Designing a nanobody against a Bacillus acyl carrier protein

The target is an acyl carrier protein from Bacillus, or possibly one domain of it. The site spans parts of its helices, a connecting loop and both ends of the chain. Every structure and binding change described here comes from computation, and none has been measured.

Target sequence: MEDSLSKAVLDIISSFDGVNIGSEQVDFNKQLINYGVDSITFIKIIVKIENEFKIEIDDSVLNQNSLSTIQNIVKYLKNNVHEGRI

Starting nanobody: EVQLVESGGGLVQTGDSLRLSCAASGSLSSSFIGAWFRQAPGKQRELVARVWGNGATDYADFAKVRFTISRDTAKQTVYLQMSSLRPEDTAVYYCAVRTNGRDYWGQGTQVTVSS

Structure prediction before any mutation:
């Protein structure tokens, strides 16, 4: 069956004021700052993701700037399953 | 305390379908995360499919076309519909849920697919 994870992440990110994601062929590898996501908006995005997906994103992940694109966020969510975590 | 009970496993032939069910005892939040994992002999346990708290789903590459996860939050049940089963799908399938920050696991149900 098809994944709906990428759409859910995109919907969250695009819901914020000042975020300029186009209507067609979104580039998931483009840096979020280039969509208008400043550091304050980025934190709000992370909090909304945590609340909607019901997860906690480790501060170490946030400090590494590893969630800088839509694709990085999607991959993080897909790969956070290991060592008995779901 | 939450306990999970899987059902629906068994011996089937290549090409068959099976539906796995996982019922929770105890109270789950209405936005619980549900998942199915599997473990074949000699292999590491791997994610098959997951439904997130907001209802978004994701699947392992081998499951995307042939398997569907769903959940019924009112019945506190997670399902895995498996179709076009192959011998390589033979494994113990484990249900898991996350609710209120805690993970719970079932004891597993055996699925065996004969050629």
């Amino acid at each position: 069956m098809e994944d709906s994870l990428s759409k859910a992440v995109l919907d969250i990110i695009s819901s914020f004021d000042g975020v300029n994601i186009g209507s067609e062929q979104v580039d998931f590898n483009k840096q979020l700052i280039n969509y208008g996501v400043d550091s304050i908006t980025f934190i709000k995005i992370i909090v909304k993701i945590e609340n909607e997906f019901k997860i906690e994103i480790d501060d170490s992940v946030l400090n590494q700037n590893s969630l800088s694109t839509i694709q990085n966020i999607v991959k993080y969510l897909k790969n956070n399953v290991h060592e008995g975590r779901i | 305390e939450v306990q999970l009970v899987e059902s629906g496993g068994g011996l089937v032939q290549t090409g068959d379908s099976l539906r796995l069910s996982c019922a929770a005892s105890g109270s789950l939040s209405s936005s619980f995360i549900g998942a199915w994992f599997r473990q074949a002999p000699g292999k590491q346990r791997e994610l098959v499919a997951r439904v997130w708290g907001n209802g978004a789903t994701d699947y392992a590459d081998f499951a995307k076309v042939r398997f569907t996860i769903s959940r019924d939050t009112a019945k506190q049940t997670v399902y895995l519909q498996m179709s076009s089963l192959r011998p390589e799908d033979t494994a113990v399938y484990y249900c898991a849920v996350r609710t209120n920050g805690r993970d719970y696991w079932g004891q597993g149900t055996q699925v065996t697919v004969s050629s």

Numbering runs sequentially along each chain, without an antibody scheme. At the start, the binder's CDR1 meets target K54, while CDR2 reaches target M1 to L5, E52, F53, I55, L77 and K78. CDR3 and nearby framework residues gather around the target's last residue, I86. Each variant is built on the best design so far, the incumbent, and compared with it.

1. What happens when T57L puts leucine in CDR2? Prediction: a loss in binding. Binder T57 pairs its backbone with target S4 and L5 and also hydrogen-bonds to S4 through its side chain. Leucine lacks the hydroxyl for that bond, which may explain the loss, although the variant cannot be placed reliably on the target.

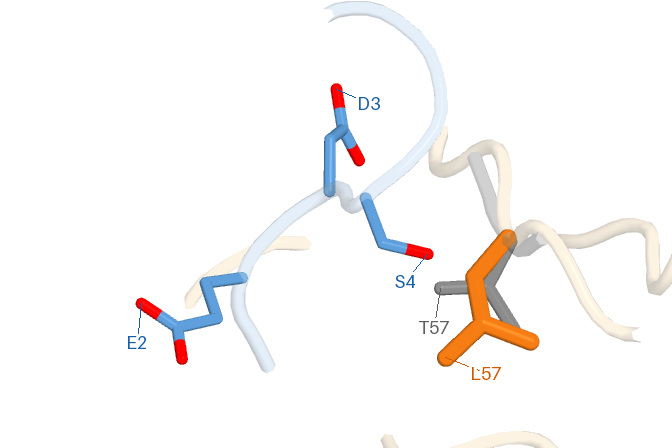
T57L laid onto the incumbent's pose near target E2, D3 and S4, with the old side chain gray, the new one orange and target residues blue. Dashes in these pictures mark polar contacts in a single prediction; the text follows the consensus of the predictions, so the two can differ.

2. How does V97S in CDR3 fare? Prediction: a large loss. Binder V97 only grazes target I86, and the variant has no dependable pose, so contacts do not explain the result. Valine may support the base of CDR3 in a way that small, polar serine cannot.

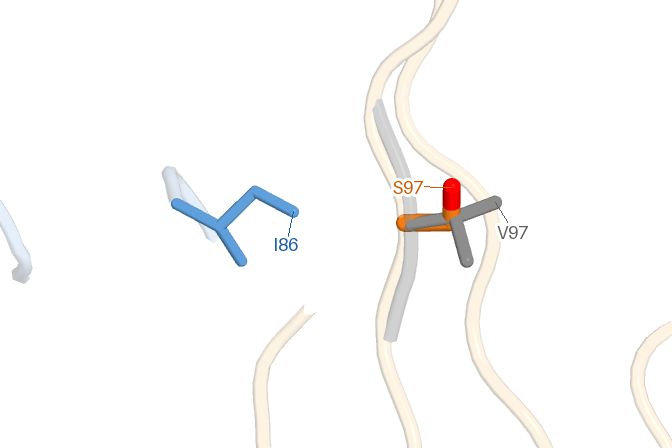
V97S overlaid on the incumbent's pose, with target I86.

3. What if G53D and G55A replace both CDR2 glycines? Prediction: the effect is strongly negative. Binder G53 brushes target E52, F53 and K54, and binder G55 brushes target S4; where their replacements sit is uncertain. Added side chains could crowd the site or strain the turn, but neither mutation can be blamed alone.

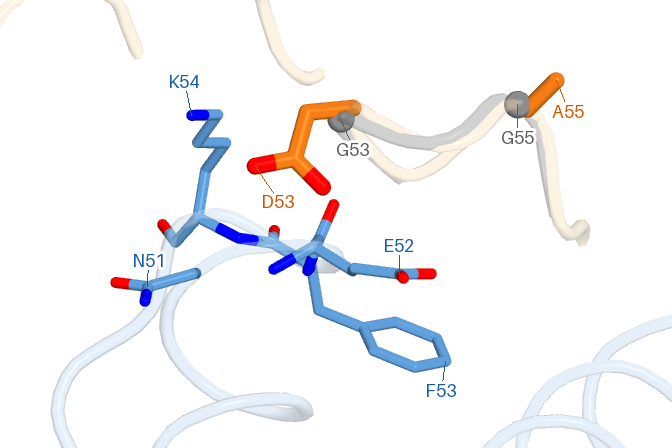
G53D and G55A laid onto the incumbent's pose, with target N51, E52, F53 and K54.

4. What does W52V do in CDR2? Prediction: it brings a large loss. Binder W52 rests against the hydrophobic target residues L5, F53, I55 and L77, and no convincing complex emerges with valine. Valine is hydrophobic too, but it is short and branches next to the backbone, so it may reach this patch poorly.

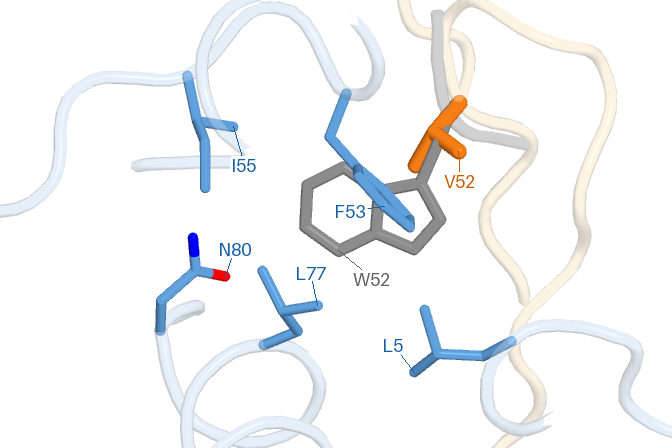
W52V overlaid on the incumbent's pose, with target L5, F53, I55 and L77.

5. How does binding respond to A96L at the base of CDR3? Prediction: with a large loss. Binder A96 lies against target I86. The variant's placement is unresolved, but a plausible inference is that a space suited to a methyl group cannot hold leucine as well as the target's tail.

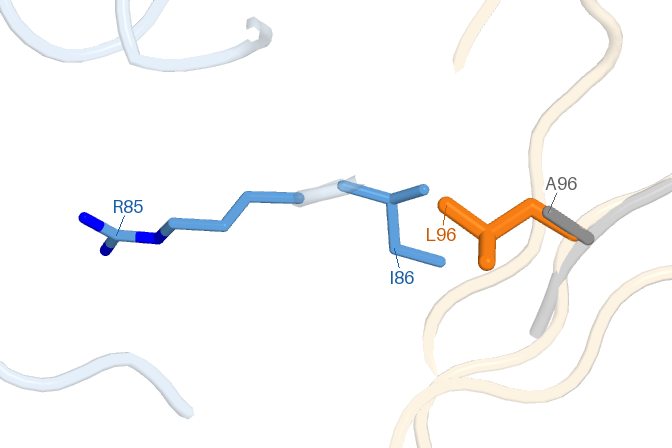
A96L laid onto the incumbent's pose, beside target R85 and I86.

6. What about isoleucine in CDR2, as T57I? Prediction: a large loss. Isoleucine keeps threonine's branching but lacks the hydroxyl that bonds to target S4, and no reliable pose results. Since leucine also loses here, the polar group probably matters in this backbone-paired stretch.

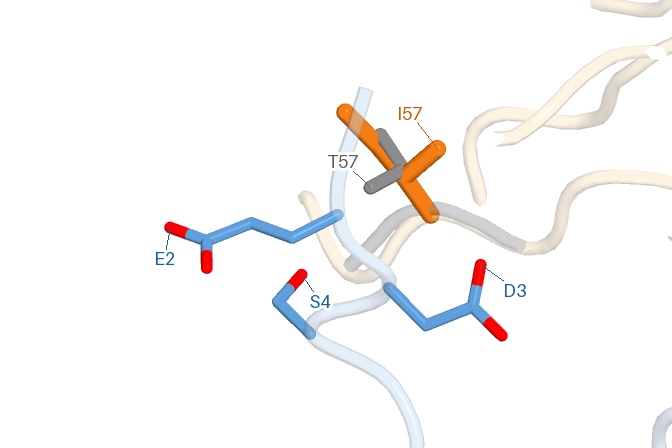
T57I overlaid on the incumbent's pose, near target E2, D3 and S4.

7. What follows from R50M in CDR2? Prediction: the effect is strongly negative. Binder R50 hydrogen-bonds to the backbone of target L77 and K78. Methionine is long and flexible but cannot donate such bonds, a likely cause of the loss, though its own contacts remain uncertain.

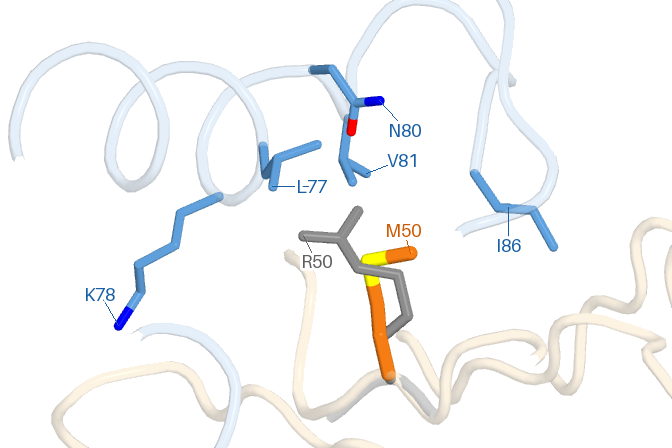
R50M laid onto the incumbent's pose, with target L77, K78, V81 and I86.

8. What do S31D in CDR1 and G55Q in CDR2 do together? Prediction: they give a gain. Binder S31 simply touches target K54, whereas D31 forms a salt bridge with it. Binder Q55, like the glycine, hardly meets target S4. Elsewhere, binder A56 gains contact with target L5, and binder N54 loses its backbone bond to target E52. The new charge pair is an appealing explanation, but the mutations are not tested separately. Both enter the incumbent.

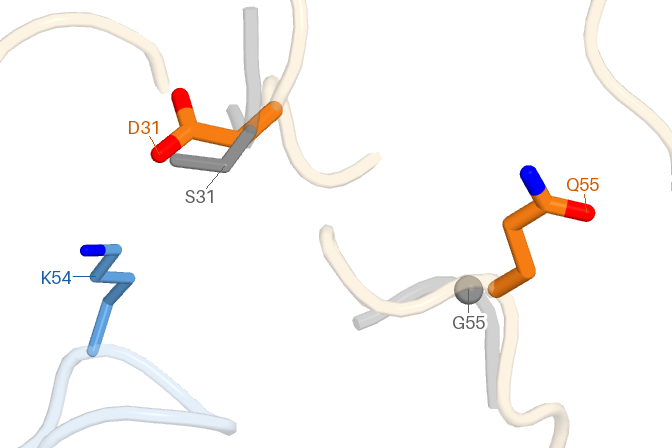
S31D and G55Q, with target K54.

9. How does the pair Y59L in CDR2 and R98K in CDR3 fare? Prediction: a large loss. Binder Y59 lies against target M1 and D3, while binder R98 touches target I86 and sits near the like charge of target R85. The variant removes an aromatic ring and keeps the positive charge. It has no trustworthy pose, and this result alone cannot separate the two effects.

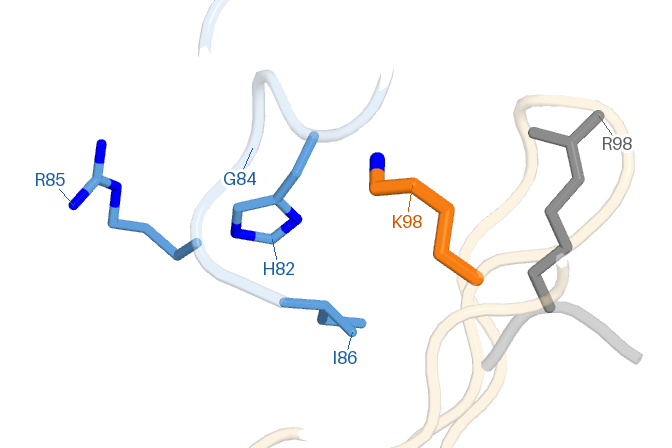
R98K, with target H82, G84, R85 and I86.

10. What if N54M in CDR2 accompanies R98E in CDR3? Prediction: the effect is strongly negative. Binder N54 contacts target F53, and binder R98 contacts target I86 near R85. Methionine beside an aromatic ring and glutamate near a positive charge both look reasonable, yet no well-defined complex results. The contacts neither explain the loss nor assign it to one mutation.

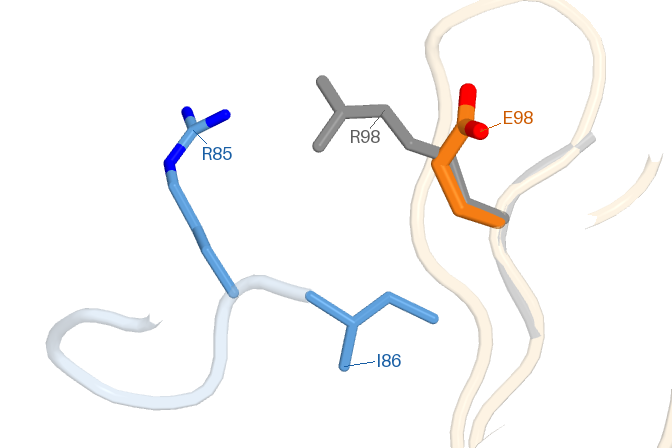
R98E overlaid on the incumbent's pose, with target R85 and I86.

11. What does S30N do in CDR1? Prediction: binding is essentially unchanged. Neither serine nor asparagine keeps a lasting contact with the target, so this polar exchange probably has little to act on. The incumbent retains S30.

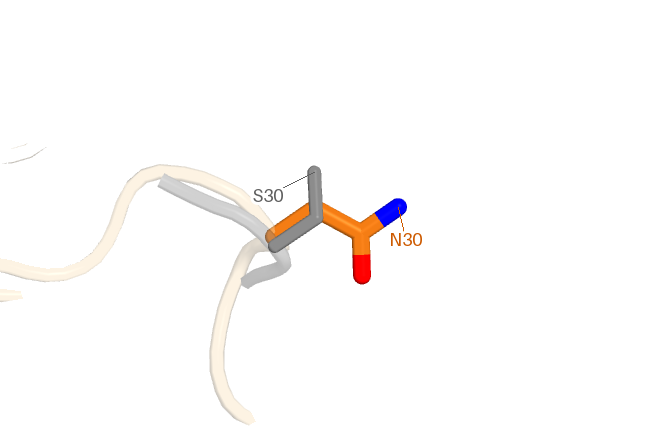
S30N, with no target residue close enough to draw.

12. How does leucine fare in CDR2, as W52L? Prediction: a gain. In the incumbent, binder W52 touches target F53, I55 and L77; L52 keeps only F53. Other contacts shift too: binder I33 meets target K54, binder F37 meets target H82, and binder R45 forms a salt bridge with target E83. Meanwhile, target K78 loses its backbone bond from binder R50 and its packing with binder D58, and binder A56 leaves target L5. Leucine reaches farther than valine and is less bulky than tryptophan, so it may hold the hydrophobic patch while letting the binder settle differently. W52L is carried forward.

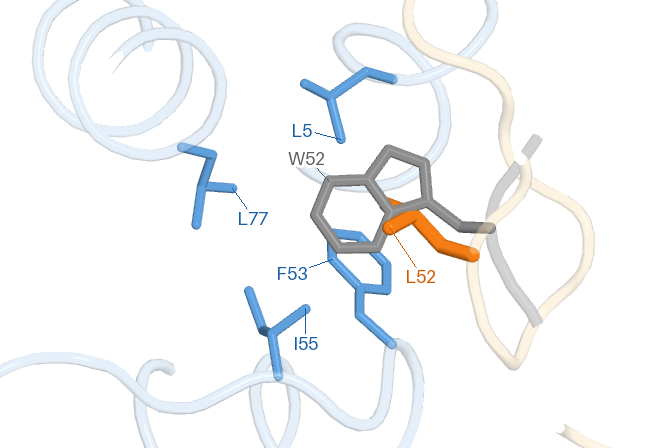
W52L, with target L5, F53, I55 and L77.

13. What does R98K in CDR3 do on its own? Prediction: the effect is positive. In this incumbent, binder R98 touches target I86 and forms a salt bridge with target E56. Lysine keeps only the I86 contact, so the contacts do not explain the gain. R98K joins the incumbent, casting suspicion on Y59L in variant 9, although the background has since changed.

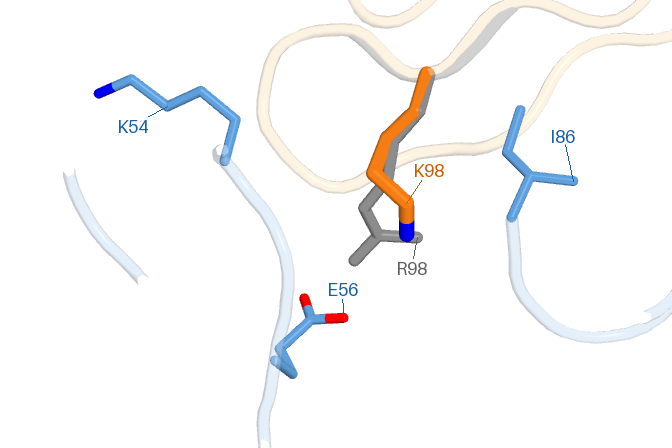
R98K, with target K54, E56 and I86.

14. What happens when D103E lengthens an acidic side chain in CDR3? Prediction: a gain follows. Binder D103 touches target I86 and hydrogen-bonds to its backbone. E103 bonds to the backbone of target G84, R85 and I86 and lies against G84 and I86, so the extra methylene probably brings the carboxylate within reach of more of the tail. Binder I33 gains contact with target I86 as binder A96 and W105 lose it, and binder R45 loses its packing against target E83. The mutation is kept.

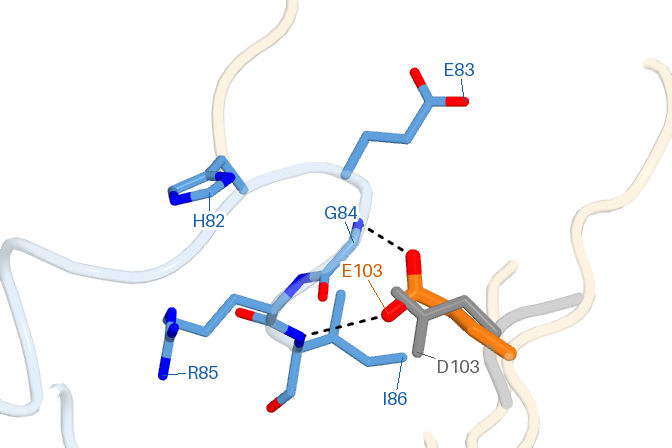
D103E, with target H82, E83, G84, R85 and I86.

15. What does Y59L in CDR2 do alone? Prediction: a large loss. Binder Y59 spreads across target M1, E2 and D3, and its backbone hydrogen-bonds to target K78. The variant cannot be positioned with confidence, but leucine may be a poor substitute for the broad ring against this partly polar stretch. Y59L could therefore account for the loss in variant 9.

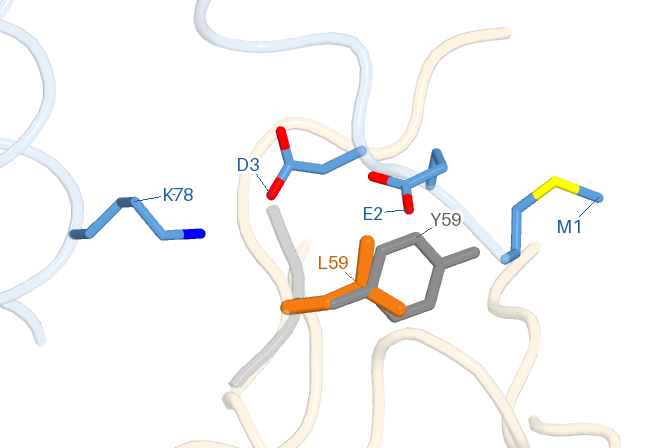
Y59L laid onto the incumbent's pose, with target M1, E2, D3 and K78.

16. How does binding respond to N54R in CDR2? Prediction: the effect is negative. Arginine keeps asparagine's backbone bond to target E52 and its packing against E52 and F53. It adds a salt bridge with target E52, and binder A56 gains contact with target F53. These contacts do not explain the loss; in general, the cost of ordering and desolvating a long charged side chain can outweigh a salt bridge.

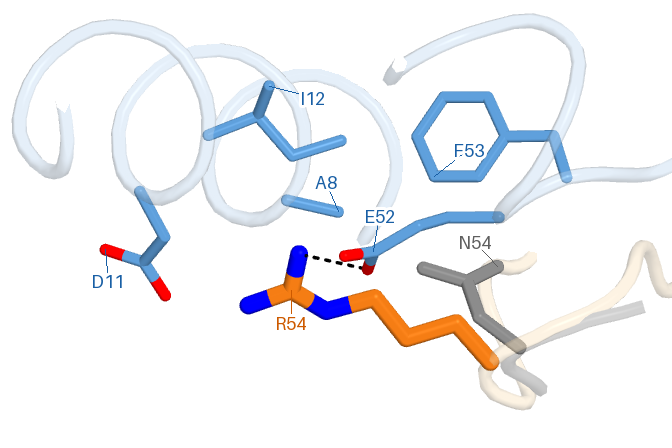
N54R, with target A8, D11, I12, E52 and F53.

17. What does S30N in CDR1 do in the present incumbent? Prediction: the effect is about neutral. As before, neither side chain engages the target steadily, and the binder keeps its serine.

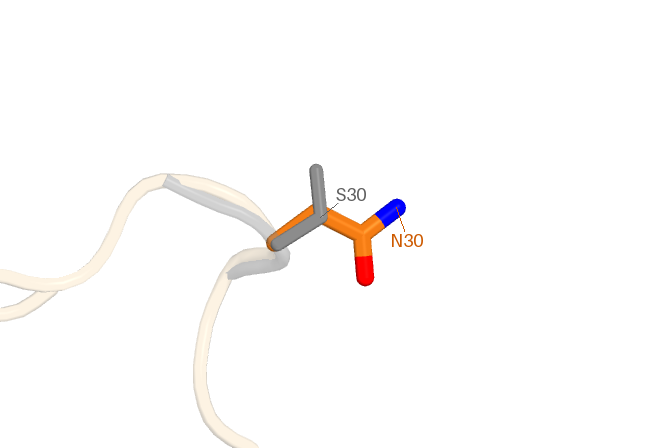
S30N, with no target residue near enough to show.

18. What follows from D58V in CDR2? Prediction: a large loss. Binder D58 touches target L5 and forms a salt bridge with target K78, while sitting near the like charge of target D3. Valine would remove both the attraction and the repulsion. Its pose is uncertain, but the result suggests that the charge pair is worth more than the relief.

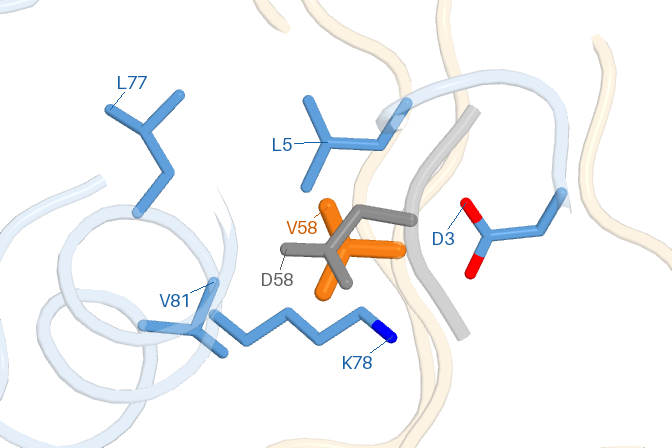
D58V overlaid on the incumbent's pose, with target D3, L5, L77, K78 and V81.

The best design is variant 14, which carries S31D, W52L, G55Q, R98K and D103E. It shows a large predicted gain over the start, and its interface is modelled with confidence.

Final nanobody: EVQLVESGGGLVQTGDSLRLSCAASGSLSSDFIGAWFRQAPGKQRELVARVLGNQATDYADFAKVRFTISRDTAKQTVYLQMSSLRPEDTAVYYCAVKTNGREYWGQGTQVTVSS

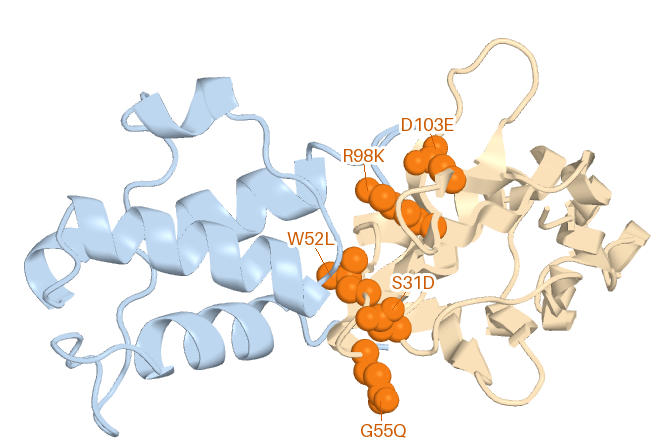
The whole final complex, with the target pale blue, the binder pale orange and side chains that differ from the start as orange spheres.

What does this target want from a binder? Along the target's first residues, the predictions favor threonine at binder position 57, with its hydroxyl and paired backbone, and the broad ring of tyrosine at 59. They favor a hydrogen-bond donor, binder R50, facing the backbone of target L77, and an acid, binder D58, facing target K78. Against target F53, leucine at binder position 52 does better than either tryptophan or valine. Binder D31 complements target K54, though its predicted benefit is seen only together with Q55.

At the target's tail, the predictions favor lysine at binder position 98 beside target I86, and glutamate at 103 to reach the backbone. Binder I33 and F37 supply hydrophobic packing, and binder R45 pairs with target E83, although no variant tests these residues.

The changes to avoid in the binder, by these predictions, are the aliphatic replacements tried at 50, 57, 58 and 59, valine at 52, arginine at 54, leucine at 96 and serine at 97, along with the pairs G53D with G55A and N54M with R98E. An added salt bridge is no guarantee of a predicted gain here, so each side chain is best judged by how its length and shape fit the whole interface.